Target, an OB-fold nucleic acid binding domain-containing protein from Paraburkholderia: MIVLSSDEVVLRLEHIAREEGRHTFISGRLRVDAEYVGDMGQVYFRVNGVGALRNAVIRAIDEARLNQTMMV

Starting antibody Fv, numbered sequentially along each chain: VH: EVQLVESGGGLVQPGGSLRLSCAASGFTFSSHAMNWVRQAPGKGLEWVANINAYNGRKYYVDSVRGRFTISRDNAKNSLYLQMNSLRAEDTAVYYCARREIIQKNGNFYEKFYWGQGTLVTVSS VL: DIQMTQSPSTLSASVGDRVTITCRASQSIILDLAWYQQKPRKAPKLLIYKASSLESGVPSRFSGSGSGTEFTLTISSLQPDDFATYYCQQYLKSPWTFGGGTKVEIK

Predicted complex (target, then binder):
Amino acid sequence: MIVLSSDEVVLRLEHIAREEGRHTFISGRLRVDAEYVGDMGQVYFRVNGVGALRNAVIRAIDEARLNQTMMV
Amino acid sequence: EVQLVESGGGLVQPGGSLRLSCAASGFTFSSHAMNWVRQAPGKGLEWVANINAYNGRKYYVDSVRGRFTISRDNAKNSLYLQMNSLRAEDTAVYYCARREIIQKNGNFYEKFYWGQGTLVTVSS
Amino acid sequence: DIQMTQSPSTLSASVGDRVTITCRASQSIILDLAWYQQKPRKAPKLLIYKASSLESGVPSRFSGSGSGTEFTLTISSLQPDDFATYYCQQYLKSPWTFGGGTKVEIK
């Protein structure tokens, strides 16, 4: 089983959003939405509905993965 | 089952126009970007155009920009390619294409679905 | 754009042969590479996605390997049904780009 780093997940999500217009990554309670605004050539992220920069998205995915592995 | 069926190909003179259609079934058409990919006789595959599902933004390869228009009708589960000012080099089989994106174990997995194609011949 | 270079363009082989086809990307595409088989007047058929994952219903004699910029498709023992043209495709980012194809012919 290949598990992408959180950075690689965000990179892949970014490219998918460019091509599909938007896409969502879900891990446990974490929801990351990515939306491509073609006029500006940028992908915008929301973490559970709140705007976030790329590094904050990476940290949110890392945290969600740790929470899942720390469950009793 | 995902099905993509292209139609509208044919013989046309240089400078002419033709409209291709793609009928889609087996998935939520309105939720996915759609693509046209072409293959000239005896040649490889070339991506032509994309229209996303979210806001209808359109993207084209440089060789067709200004001459071709991609569009969709989500109520009819249909994708279109309007081809104007056709040239001999536009001769190709035109495929409708869509990918499926699956999340498993924190990874993205992608599969691609193709129609059977429709032949466009541009010849005098 | 990411350029995909595929080799060889034509390959002659006999039933039972091991066949290897190479695809190179002009920049890293990580693992986002697909392999297709195409027969005359037919749409491309997906064989391999994510560089090495076998599509459902594809015989196990097909395998893919590689990462980054260099990838291979291998047919371990060529069968009569395998005479076809093969293409690689990167899907890391648009525009999706394809290799030029490898026609596998009977010797």

All structures and binding changes were computed by a predictive model, not measured.

## Mutant 1

Y to F at heavy position 54 altered a residue that contacted target G21, R22 and E35, hydrogen-bonding to the last. The sequence containing it was predicted to bind with unchanged tightness and was not kept. F54 retained the packing without the bond, while heavy R57 gained one to target Y36, suggesting that the hydroxyl was dispensable.

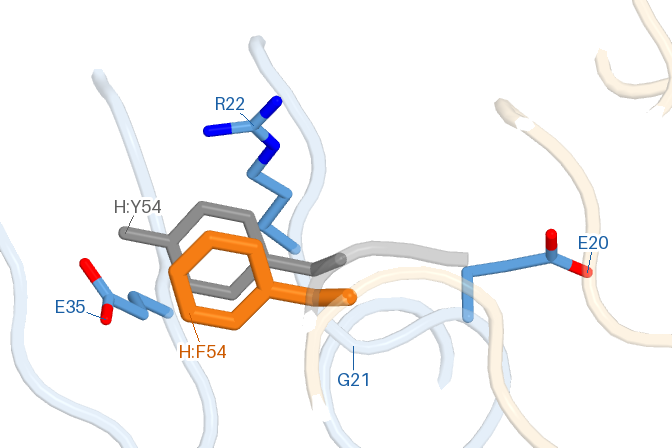
Y (gray) to F (orange) at heavy position 54, with target E20, G21, R22 and E35 in blue. These views use one predicted model apiece and draw its polar contacts as dashes; some don't hold up in repeat predictions, and the text doesn't count them.

## Mutant 2

Q to N at heavy position 103 shortened a side chain that lay against target F25 and hydrogen-bonded to the I26 backbone. The predicted outcome was a wash, and the parent sequence stood. N103 bonded instead to target H23 and the T24 backbone, apparently an even trade along that strand.

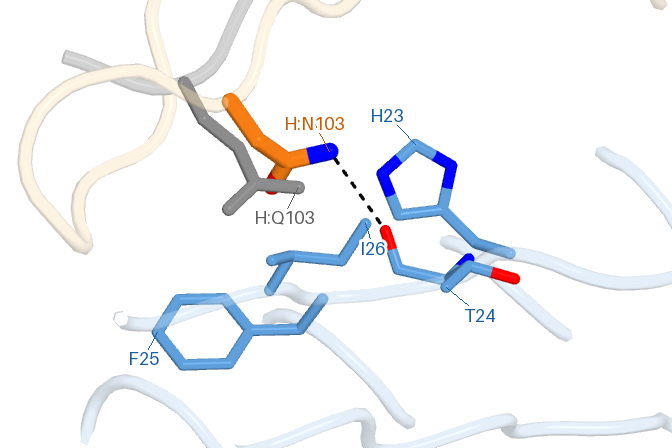
Q to N at heavy position 103, with target H23 through I26.

## Mutant 3

H to D at heavy position 32 replaced a residue that only grazed target E20. Under this mutation, modelled binding was unaffected, and it was not adopted. D32 was equally marginal, probably too peripheral for its charge to matter.

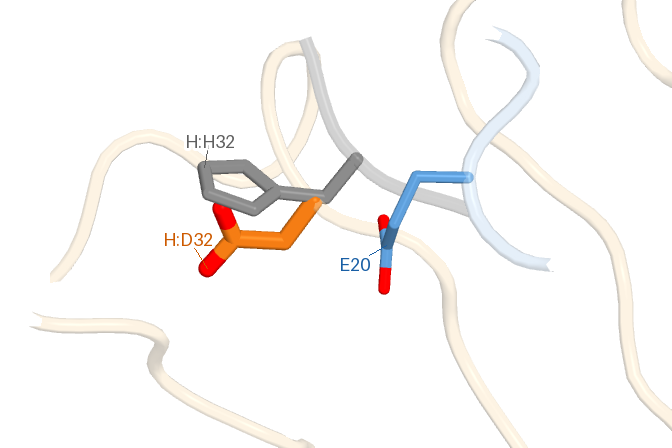
H to D at heavy position 32, with target E20.

## Mutant 4

Y to D at light position 91 accompanied L to I at light position 92. Both original backbones hydrogen-bonded to target R12, and L92 touched target H15. This form was predicted to grip just as tightly and was set aside. I92 packed against target R12 instead of H15, and both bonds survived, presumably because they required no particular side chain.

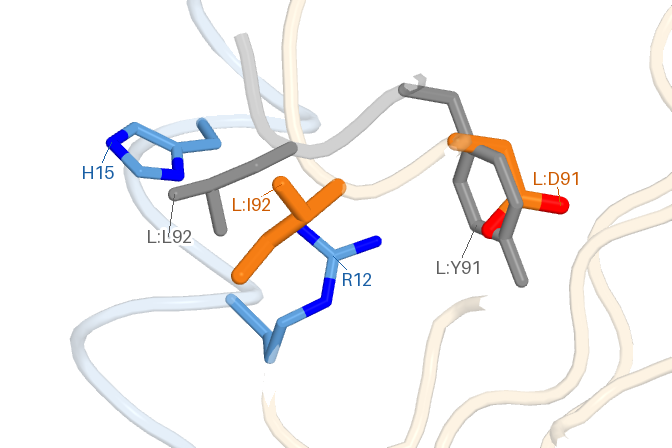
Y to D at light position 91 and L to I at 92, with target R12 and H15.

## Mutant 5

N to K at heavy position 52 changed a residue resting on target E20 and G21. The mutant was dropped, with worse predicted binding. No reliable bound structure emerged, so contacts could not explain the loss, although lysine may have been too long for the site.

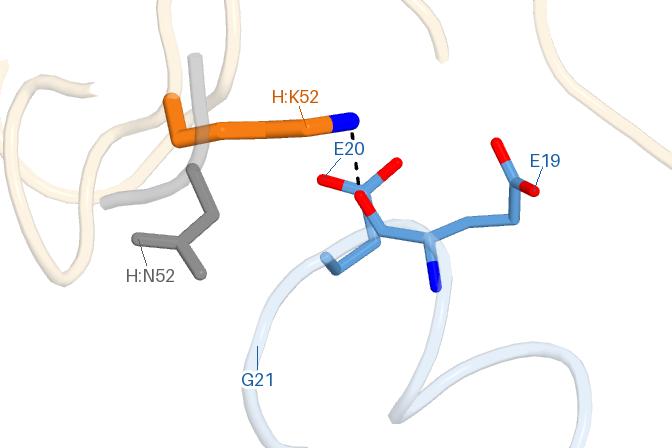
N to K at heavy position 52, with target E19, E20 and G21.

## Mutant 6

A to R at heavy position 33 was combined with I to F at heavy position 101. A33 had touched target E20 and bonded to it through its backbone, while I101 contacted target I16, E20 and H23. The sequence containing both was predicted to bind more loosely and was rejected. Its placement on the target was uncertain; either larger side chain might have caused crowding near target E20.

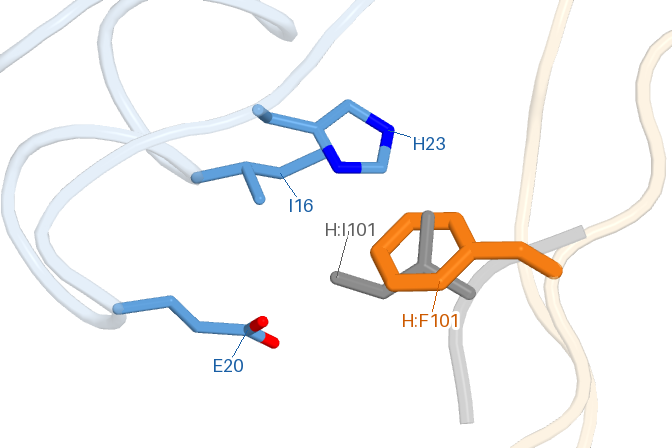
I to F at heavy position 101, with target I16, E20 and H23.

## Mutant 7

Y to D at heavy position 59 came with D to E at light position 32. Y59 had brushed target Y36, and D32 formed a salt bridge with target R12. The predicted outcome was a gain, and this became the parent sequence. E32 kept the bridge, D59 made no stable contact, and heavy N55 gained a hydrogen bond to the target Y36 backbone. That bond may have helped, but neither mutation could be credited alone.

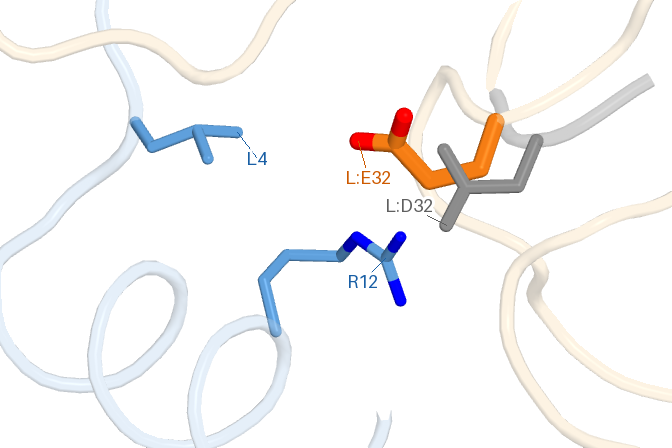
D to E at light position 32, with target L4 and R12.

## Mutant 8

I to K at heavy position 101 was paired with I to R at light position 30. The former isoleucine had contacted target I16, E20 and H23, the latter target E8. Under these mutations, predicted binding was far worse, and both were discarded. The complex could not be modelled reliably. Burying charge in place of hydrophobic packing was a possible cause, despite the nearby acids.

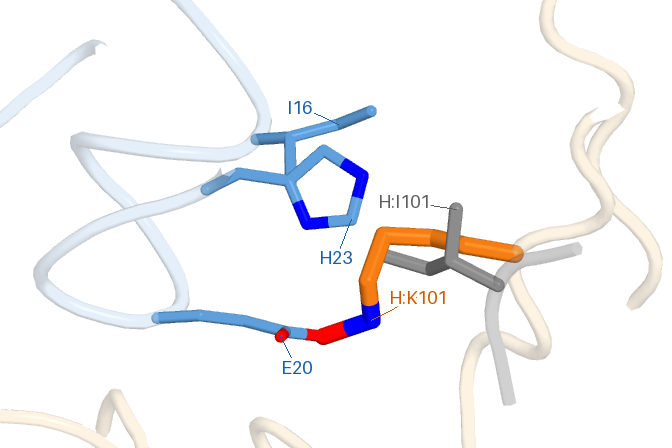
I to K at heavy position 101, with target I16, E20 and H23.

## Mutant 9

Q to K at heavy position 103 accompanied E to L at light position 32. Q103 had engaged target F25 and I26, and E32 paired with target R12. This form was predicted to grip less tightly and was not kept. K103 shifted to target H23 and T24, while L32 touched target R12 without a salt bridge and light L92 lost its bond to that arginine. Poorer coordination of the arginine plausibly contributed, though neither mutation was tested alone.

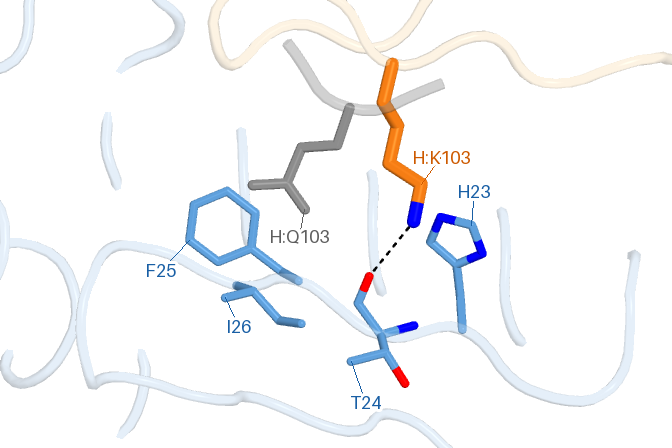
Q to K at heavy position 103, with target H23 through I26.

## Mutant 10

S to N at light position 52 changed a residue with no persistent target contact. The mutant brought no predicted gain or loss, and the parent sequence stood. The asparagine also found no partner, consistent with a position outside the interface.

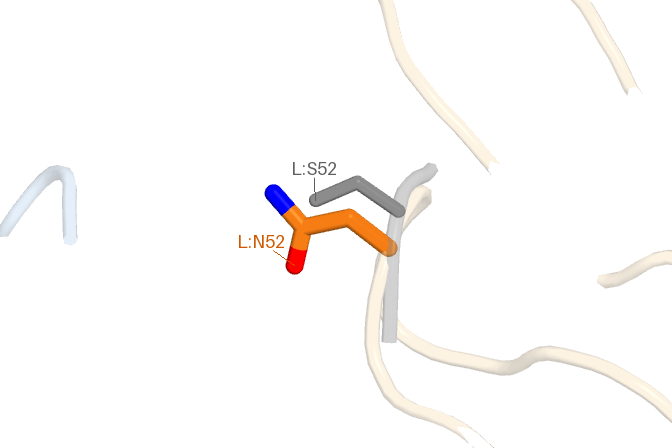
S to N at light position 52, with no target residue nearby.

## Mutant 11

N to V at heavy position 55 came with L to R at light position 31. N55 had hydrogen-bonded to the target Y36 backbone, and L31 touched target I2. The sequence containing both was predicted to bind about as tightly and was not adopted. V55 packed against target Y36 and R31 still reached target I2, while heavy R57 and G106 lost hydrogen bonds. The new packing may have offset the polar losses.

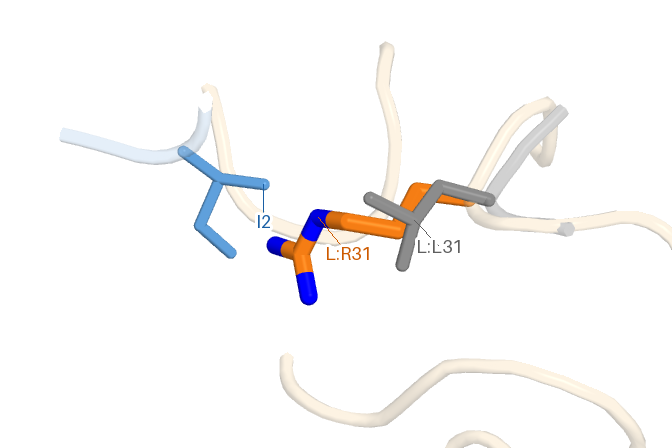
L to R at light position 31, with target I2.

## Mutant 12

K to T at heavy position 58 replaced a lysine that did not consistently reach the target. Against the parent sequence, the computed outcome was a wash, and lysine was retained. T58 likewise made no lasting contact, which probably explained the indifference.

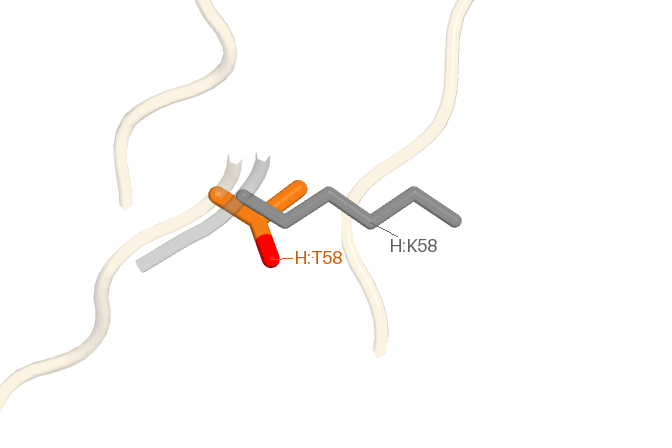
K to T at heavy position 58, with no target residue nearby.

## Mutant 13

N to Q at heavy position 52 lengthened the amide lying against target E20 and G21. Under this mutation, predicted binding was worse, and it was rejected. Q52 added contacts with target E19 and the R18 backbone, but heavy Y54 lost target G21 and E35, and heavy R57 lost its bond to target G38. Extra length seemed to disturb the surrounding loop, which would also fit the lysine result.

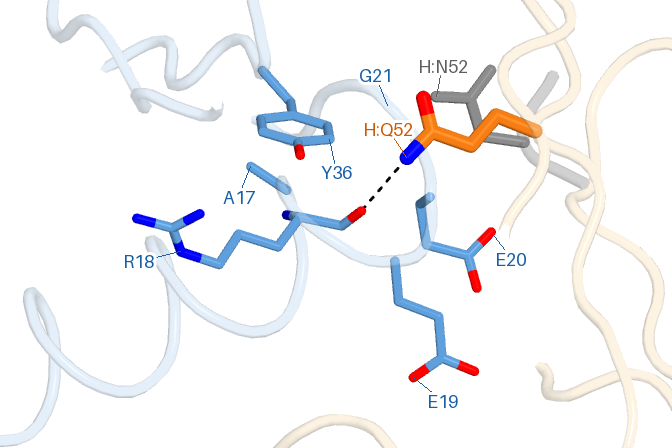
N to Q at heavy position 52, with target A17 through G21 and Y36.

## Mutant 14

G to I at heavy position 106 accompanied S to H at light position 94. The original backbones had hydrogen-bonded to target R65 and E19, respectively. This form was expected to grip just as tightly and was set aside. Both bonds disappeared, as did the heavy R99 salt bridge to target E20. New packing, of I106 against target F25 and of light I30 and L31 against target L4, may have compensated.

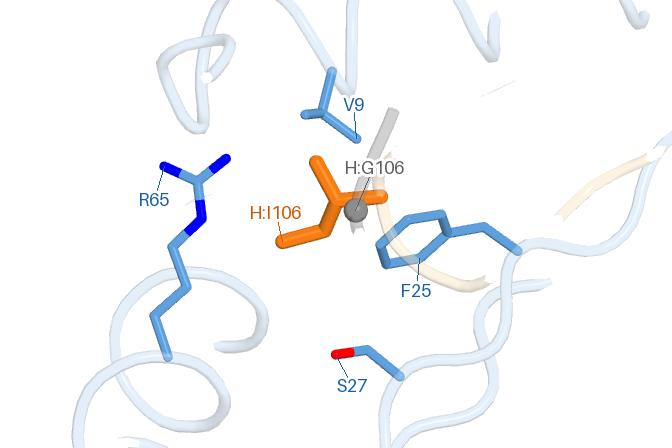
G to I at heavy position 106, with target V9, F25, S27 and R65.

## Mutant 15

I to F at heavy position 101 was combined with N to A at heavy position 105. I101 had contacted target I16, E20 and H23, and N105 target M1. The mutant showed neither gain nor loss in predicted binding and was not kept. A105 lost its contact, whereas F101 preserved the isoleucine's partners. The ring thus appeared tolerable, pointing to heavy R33, or the combination, as the problem in mutant 6.

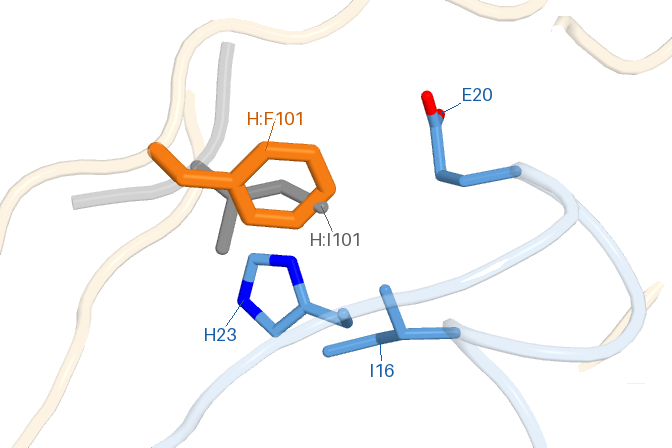
I to F at heavy position 101, beside target I16, E20 and H23.

## Mutant 16

N to Q at heavy position 107 came with E to D at light position 32, a reversion. N107 had hydrogen-bonded to the target backbone at I2 and L4, and E32 paired with target R12. The sequence containing both was predicted to bind more tightly and became the parent sequence. Those interactions persisted, while Q107 and light L31 now packed against target L4, and heavy E110 against target R12. Closer packing was a likely reason, although the mutations were not separated.

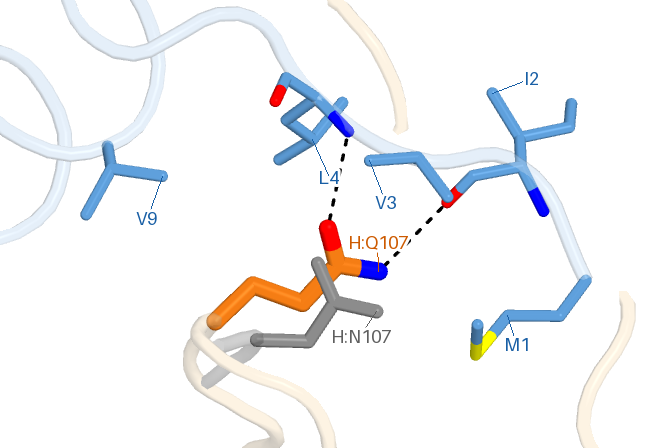
N to Q at heavy position 107, with target M1 through L4 and V9.

## Mutant 17

F to Y at heavy position 108 accompanied S to T at light position 94. F108 had nestled among target V9, R12, L13, I16, H23 and F25, and S94 hydrogen-bonded to target E19. The predicted outcome was a loss, and the parent sequence stood. Y108 bonded to target H23 but lost V9 and L13, while T94 kept the backbone bond to target E19 without the side-chain one. A hydroxyl may have suited the largely hydrophobic pocket poorly, but threonine could also have contributed.

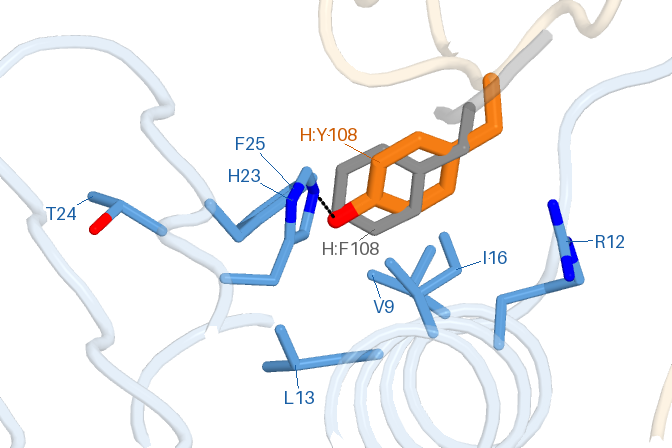
F to Y at heavy position 108, with target V9, R12, L13, I16, H23 and F25.

## Mutant 18

L to F at light position 92 enlarged a residue that touched target H15 and bonded through its backbone to target R12. Under this mutation, predicted binding was better, and it was carried forward. F92 kept the bond and packed against target L11 instead, while light W96 regained packing against target E19. The ring probably covered this hydrophobic part of the helix more effectively.

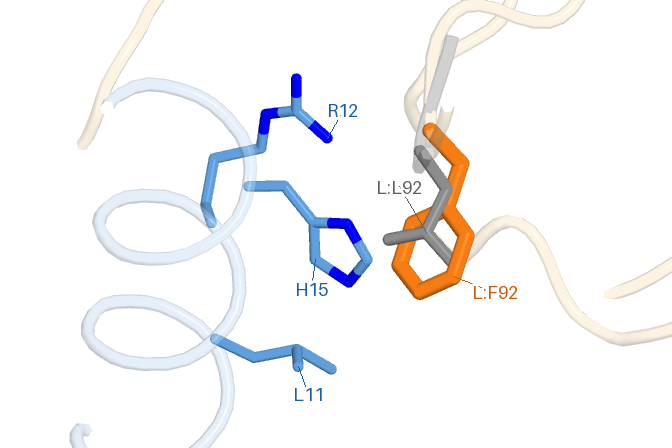
L to F at light position 92, with target L11, R12 and H15.

## Resulting design and target preferences

The best design carried Y to D at heavy position 59, N to Q at heavy position 107 and L to F at light position 92. Its interface was modelled with confidence, and its predicted binding was far better than that of the starting Fv.

Final sequence: VH: EVQLVESGGGLVQPGGSLRLSCAASGFTFSSHAMNWVRQAPGKGLEWVANINAYNGRKDYVDSVRGRFTISRDNAKNSLYLQMNSLRAEDTAVYYCARREIIQKNGQFYEKFYWGQGTLVTVSS VL: DIQMTQSPSTLSASVGDRVTITCRASQSIILDLAWYQQKPRKAPKLLIYKASSLESGVPSRFSGSGSGTEFTLTISSLQPDDFATYYCQQYFKSPWTFGGGTKVEIK

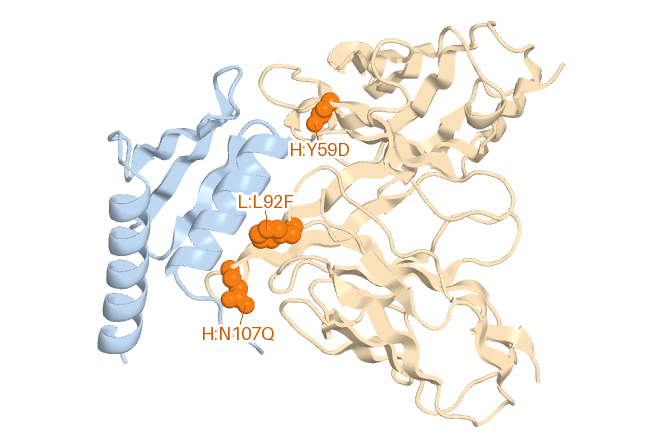
The final complex, with the target pale blue, the binder pale orange and side chains differing from the start as orange spheres.

The predictions favored a hydrophobic center, with phenylalanine at heavy 108 and isoleucine or phenylalanine at heavy 101, against target I16 and H23. Around it, target R12 paired with heavy E110 and either acid at light 32, and target E19 and E20 with heavy R99, although neither of those heavy residues was varied. At the edges, they favored an aromatic ring at light 92, a compact asparagine at heavy 52 and, on evidence from paired mutations only, glutamine at heavy 107 and aspartate at heavy 59.

The predictions argued against longer side chains at heavy 52. Less certainly, because each came with another mutation, they disfavored positive charge at heavy 33 or 101, tyrosine at heavy 108 and removal of the acid at light 32.